User: An exposed phenylalanine, surrounded by arginines, marks a helical site on the sigma 54 modulation protein / S30EA ribosomal protein from Bythopirellula.

The target sequence is: MRLSTRFKGIDRSGNLQSLIERRIYFALSRFSPRVTSVSVVVEDINGDRGGIDKRCQISIKLDRKDELRVDATHADVEGAVSLAANRAGRIVQRKLELWRSAQRQCKHSQKPTEQYDDVIPTD

The starting minibinder, of 84 residues, is: SEEELYKKLVKIFKEAFKKGDFELFKRRVRKLLKELKVKYSKSDMKIFLKEIRYYFKNRKKDPKEYMSEGLNYIRGFVYFVLNQ

How do they meet?

Expert: Every structure and binding effect here is computed by a model, not measured. The binder uses helices 3 and 4, with Phe48, Tyr73, Phe77 and Phe80 gathered around target Phe26. Its Asp44, Glu51, Glu65 and Glu69 form salt bridges with target arginines. Each step starts from the template, meaning the best design so far.

User: What does Phe77 to Ile do?

Expert: It brings a large predicted loss. Phe77, on helix 4, rests against target Phe26, and with isoleucine the model cannot place the binder reliably. A shorter, branched side chain probably cannot replace the contact between rings.

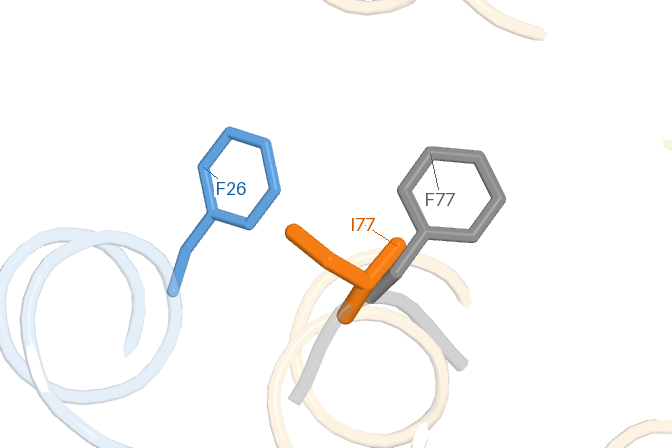
Phe77 to Ile is overlaid on the template's pose beside target Phe26, with the old side chain gray, the new one orange and the target blue. Throughout, dashed lines are the polar contacts of just the one model drawn; the text goes by what most predictions agree on, which may be fewer bonds.

User: And Arg53 to Asp with Phe80 to Tyr?

Expert: That variant is much less likely to bind, by the model. Arg53 on helix 3 has no lasting target contact, while Phe80 on helix 4 lies against target Arg22, Arg23 and Phe26. No dependable complex emerges. The added hydroxyl may fit poorly, but the charge reversal could also be responsible.

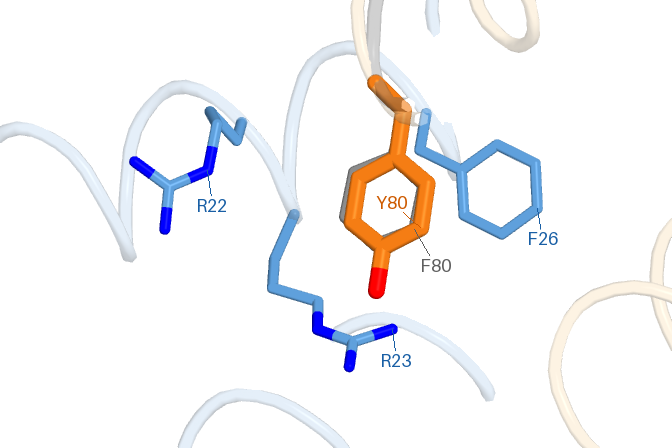
Phe80 to Tyr is overlaid on the template's pose near target Arg22, Arg23 and Phe26.

User: What about Gln84 to Lys?

Expert: The predicted effect is strongly negative. The binder's terminal residue only grazes target Arg22, yet lysine leaves the whole placement uncertain. Charge repulsion is possible, though so faint a contact hardly explains the size of the loss.

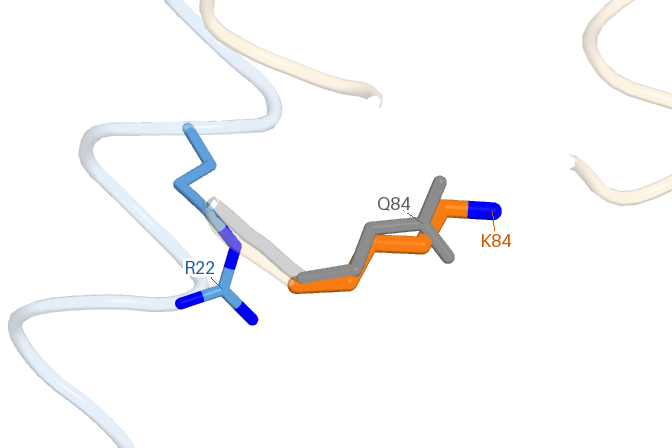
Gln84 to Lys is overlaid on the template's pose beside target Arg22.

User: Tyr54 to Leu together with Tyr73 to Arg?

Expert: This is expected to be a far weaker binder. Tyr54 on helix 3 meets target Gln93, and Tyr73 on helix 4 covers target Phe26 and Arg30. The variant finds no convincing position. Its new arginine may repel target Arg30, but neither change is tested alone.

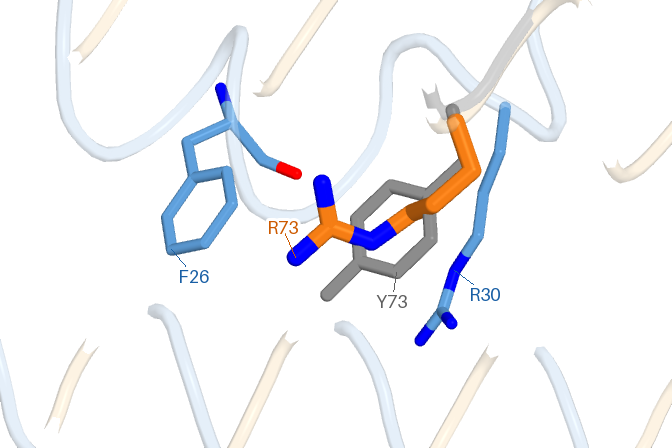
Tyr73 to Arg is overlaid on the template's pose near target Phe26 and Arg30.

User: How does Tyr55 to Phe fare?

Expert: A large predicted loss follows. On helix 3, Tyr55 hydrogen-bonds to target Arg30. Phenylalanine, lacking the hydroxyl, merely leans on that arginine, and binder Glu51 stops packing against it. The hydroxyl may help organize this polar patch.

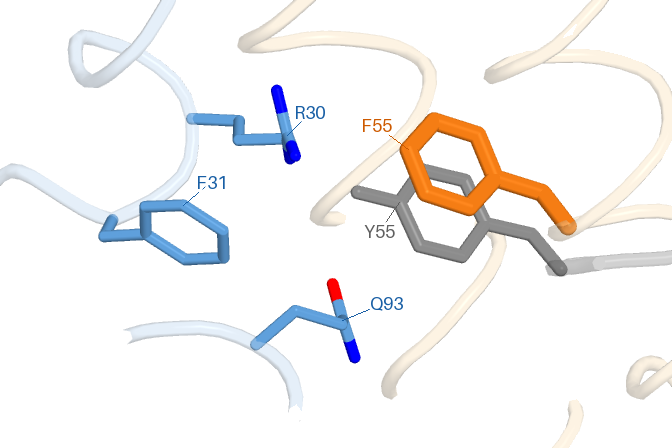
Tyr55 to Phe is shown with target Arg30, Phe31 and Gln93.

User: And Tyr79 to Trp?

Expert: The variant is less likely to bind, by the model. Either ring on helix 4 lies against target Arg22 and Tyr25, so the contacts do not explain the difference.

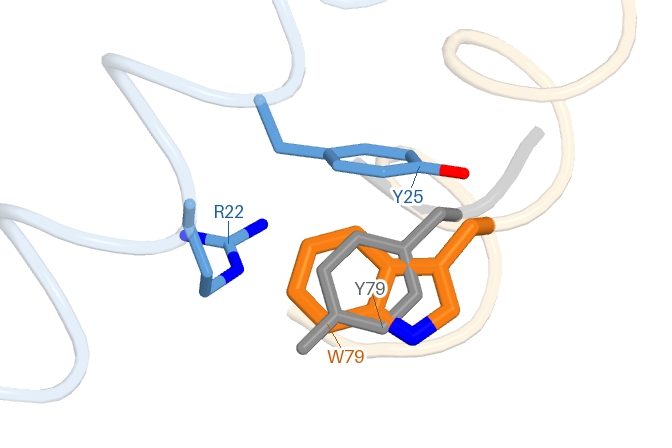
Tyr79 to Trp appears beside target Arg22 and Tyr25.

User: What about Lys61 to Asn with Tyr73 to Ile?

Expert: Together they give a large predicted loss. Lys61 on helix 3 makes a backbone hydrogen bond with target Arg104, and Tyr73 contacts target Phe26 and Arg30. The variant has no trustworthy placement, and the blame cannot be divided between the changes.

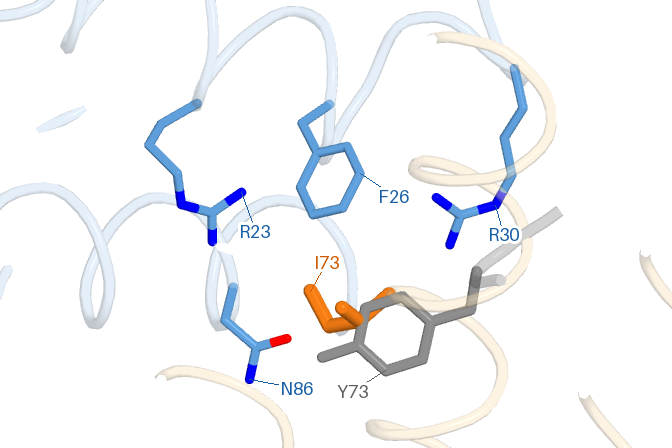
Tyr73 to Ile is shown among target Arg23, Phe26, Arg30 and Asn86.

User: Glu51 to Gln?

Expert: This is a predicted gain, and it becomes the template. The helix 3 residue gives up its salt bridge with target Arg30 but stays against it, while the new amide hydrogen-bonds to target Gln93. Binder Ile47, Tyr66 and Glu69 gain packing with target Phe26, Glu97 and Phe31, respectively, although binder Tyr55 loses its hydrogen bond. Glutamine both donates and accepts hydrogen bonds, which may let the helices settle more snugly.

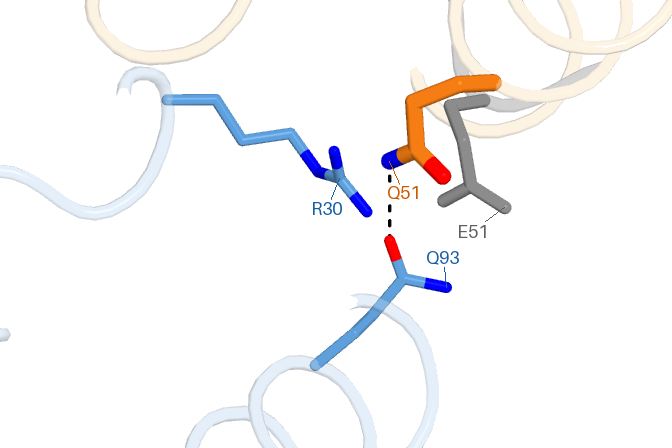
Glu51 to Gln appears with target Arg30 and Gln93.

User: What happens with Glu65 to Gln and Arg75 to Val?

Expert: Binding becomes much less likely, by the model. On helix 4, Glu65 forms salt bridges with target Arg34 and Arg100, whereas Arg75 just brushes target Tyr25. The variant cannot be positioned with confidence. Losing the negative charge is a plausible cause, but valine also suits helices poorly.

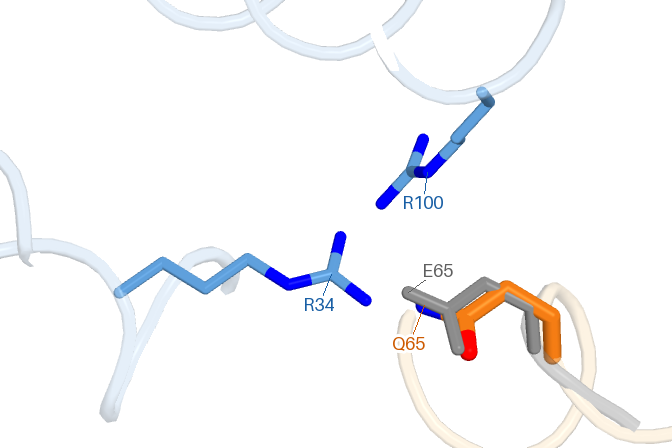
Glu65 to Gln is overlaid on the template's pose near target Arg34 and Arg100.

User: And Asn72 to Gly?

Expert: The result is expected to be a stronger binder, and the change is carried forward. Asn72 on helix 4 presses on target Arg30, while glycine only skims target Ser29 and Arg30. Binder Tyr55 regains its hydrogen bond to that arginine, though binder Glu69 loses its packing with target Phe31. Removing the side chain may give the arginine room.

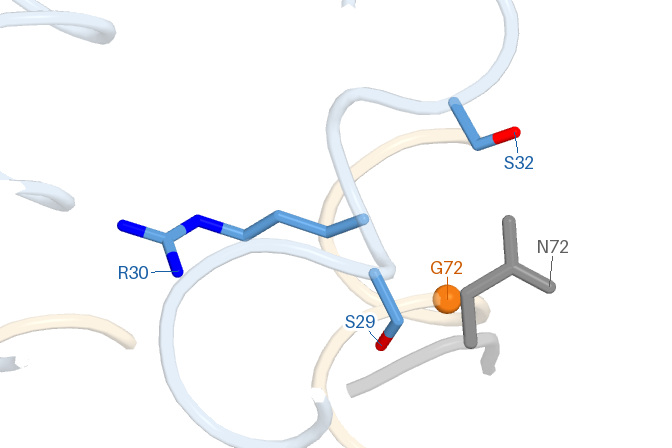
Asn72 to Gly is shown with target Ser29, Arg30 and Ser32.

User: What does Glu69 to Gln do?

Expert: The predicted effect is negative. This helix 4 residue trades a salt bridge with target Arg100 for glancing contacts with target Arg30, Phe31 and Gln93. Since the side chains are similar in size, charge probably matters.

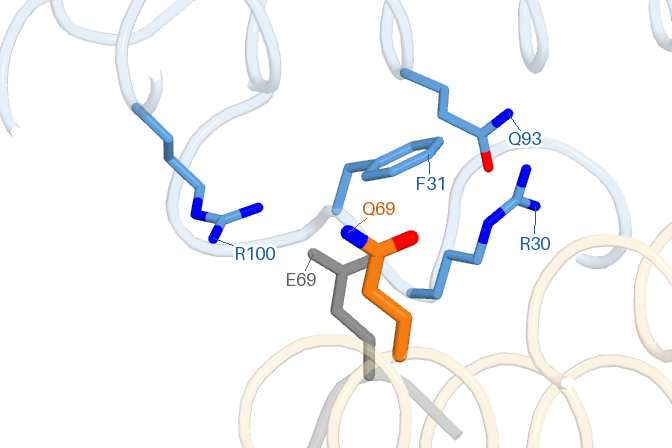
Glu69 to Gln appears among target Arg30, Phe31, Gln93 and Arg100.

User: How about Tyr55 to Glu?

Expert: That is a large predicted loss. Tyr55 hydrogen-bonds to target Arg30, and with glutamate no reliable complex forms. As phenylalanine also fares badly, the position seems to need both the ring's reach and its hydroxyl.

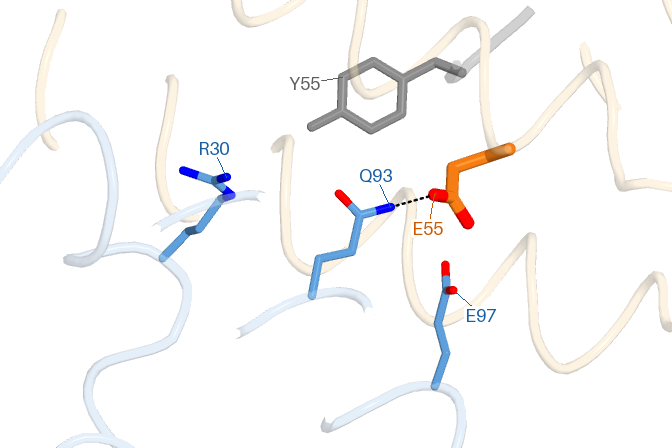
Tyr55 to Glu is shown with target Arg30, Gln93 and Glu97.

User: Tyr54 to Trp with Arg75 to Lys?

Expert: This design is more likely to bind, by the model, so both changes enter the template. Trp54 lies along target Gln93 and Glu97, as tyrosine does, but without the hydrogen bond to the latter. Lys75 lightly touches target Tyr25, where arginine has no steady contact, and binder Asn83 loses its backbone hydrogen bond with target Arg22. The broader ring may cover the target better, though this step cannot credit either change alone.

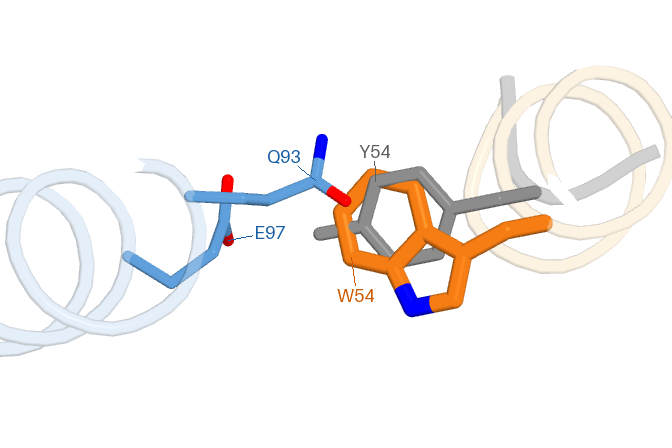
Tyr54 to Trp appears beside target Gln93 and Glu97.

User: And Lys50 to Gly with Glu69 to Gln?

Expert: A weaker binder is expected. Glycine removes a positive charge on helix 3 near target Arg90, while Gln69 swaps packing with target Phe31 and the Arg100 salt bridge for a hydrogen bond to target Gln93. Binder Gln51 loses its own bond there, and binder Asp62 pairs with target Arg100. Any relief from repulsion apparently falls short of the costs.

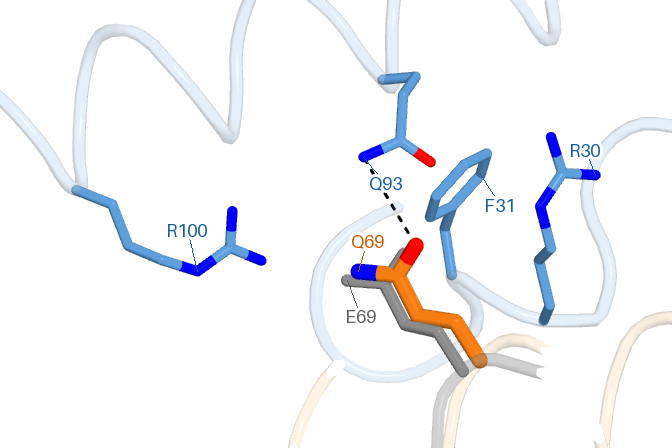
Glu69 to Gln is shown with target Arg30, Phe31, Gln93 and Arg100.

User: What about Tyr73 to Ala?

Expert: The predicted effect is neutral, and the template keeps tyrosine. Alanine still meets target Arg30 but no longer Phe26. Other contacts may compensate: binder Asp44 rests against target Phe26, binder Gln51 moves its hydrogen bond from target Gln93 to that phenylalanine's backbone, and binder Tyr55 presses on target Arg30.

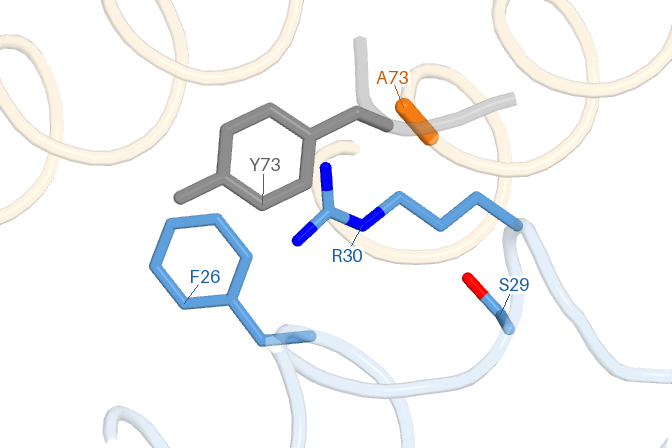
Tyr73 to Ala appears with target Phe26, Ser29 and Arg30.

User: Glu65 to Gln with Phe77 to Leu?

Expert: The pair is far less likely to bind, by the model. Gln65 only grazes target Arg100, without the salt bridge. Leu77 still contacts target Phe26, but the binder shifts, and its Gln51, Tyr66 and Tyr79 lose packing with target Arg30, Glu97 and Tyr25, respectively. Either change could be the cause.

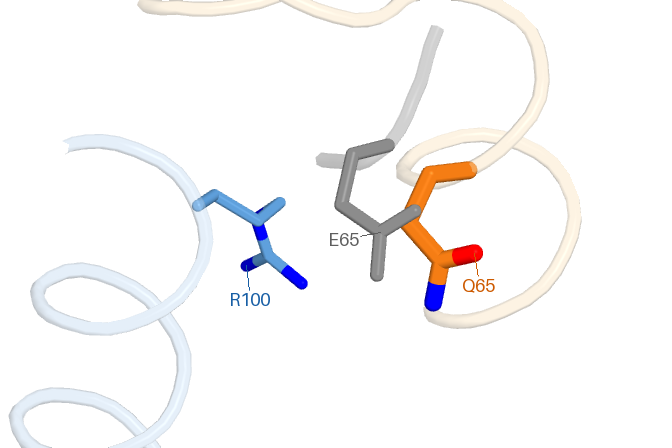
Glu65 to Gln is shown beside target Arg100.

User: And Glu69 to Gln alone, on the present template?

Expert: Again it is a predicted loss. Glutamine stays against target Phe31, but positions 69 and 65 both lose their salt bridges with target Arg100. Binder Asp62 and Tyr66 engage that arginine instead, apparently without making up the difference.

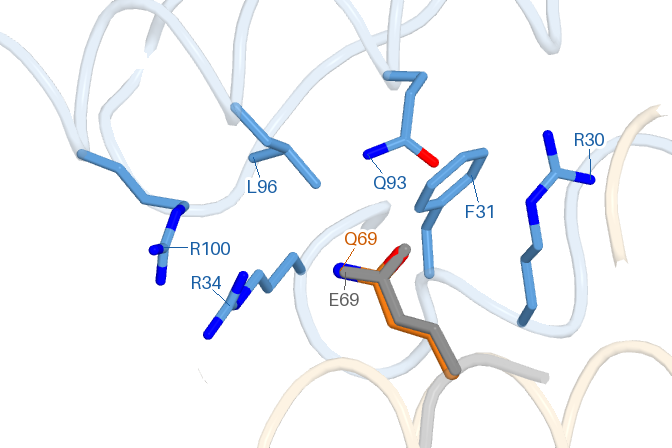
Glu69 to Gln appears among target Arg30, Phe31, Arg34, Gln93, Leu96 and Arg100.

User: What does Phe77 to Val do?

Expert: The predicted effect is strongly negative. With the ring against target Phe26 gone, the binder has no dependable position. Like isoleucine, valine probably lacks the reach and flat surface needed here.

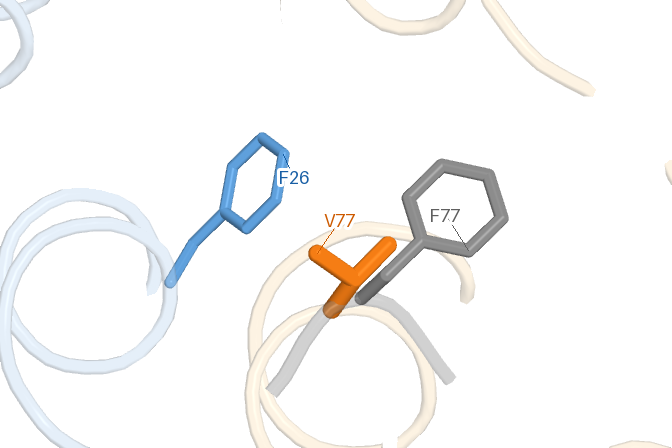
Phe77 to Val is overlaid on the template's pose beside target Phe26.

User: Which design is best overall, and what does this target want?

Expert: The best carries Glu51 to Gln, Tyr54 to Trp, Asn72 to Gly and Arg75 to Lys. It has a confidently predicted interface and is expected to be a far stronger binder than the start.

Its sequence is: SEEELYKKLVKIFKEAFKKGDFELFKRRVRKLLKELKVKYSKSDMKIFLKQIRWYFKNRKKDPKEYMSEGLGYIKGFVYFVLNQ

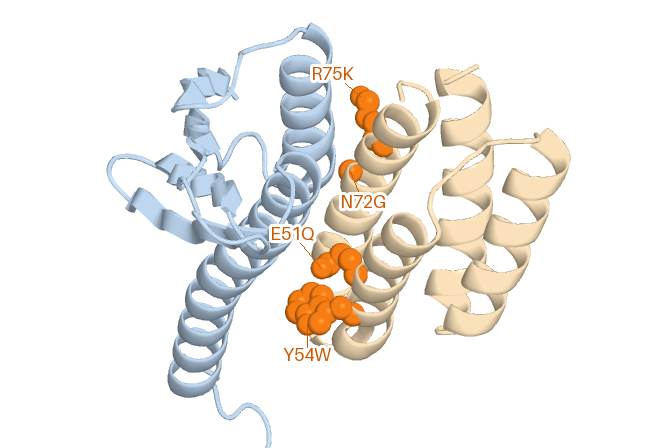
The final complex shows the target pale blue and the binder pale orange, with side chains that differ from the start as orange spheres.

The predictions favor an aromatic cluster around target Phe26, with phenylalanine at binder position 77 alongside Phe48 and Phe80, and tyrosine over tryptophan at nearby 79. Around target Arg30 they favor neutral binder residues: glutamine at 51, tyrosine at 55 and glycine at 72. Target Arg100 suits acidic partners, clearly Glu69 and probably Glu65. Binder Trp54 covers target Gln93 and Glu97, though its predicted benefit is seen only together with Lys75. Position 73 tolerates alanine, while arginine and isoleucine appear only in losing pairs. The predictions argue against branched aliphatic residues at 77, phenylalanine or glutamate at 55, neutralizing Glu69, and lysine at 84.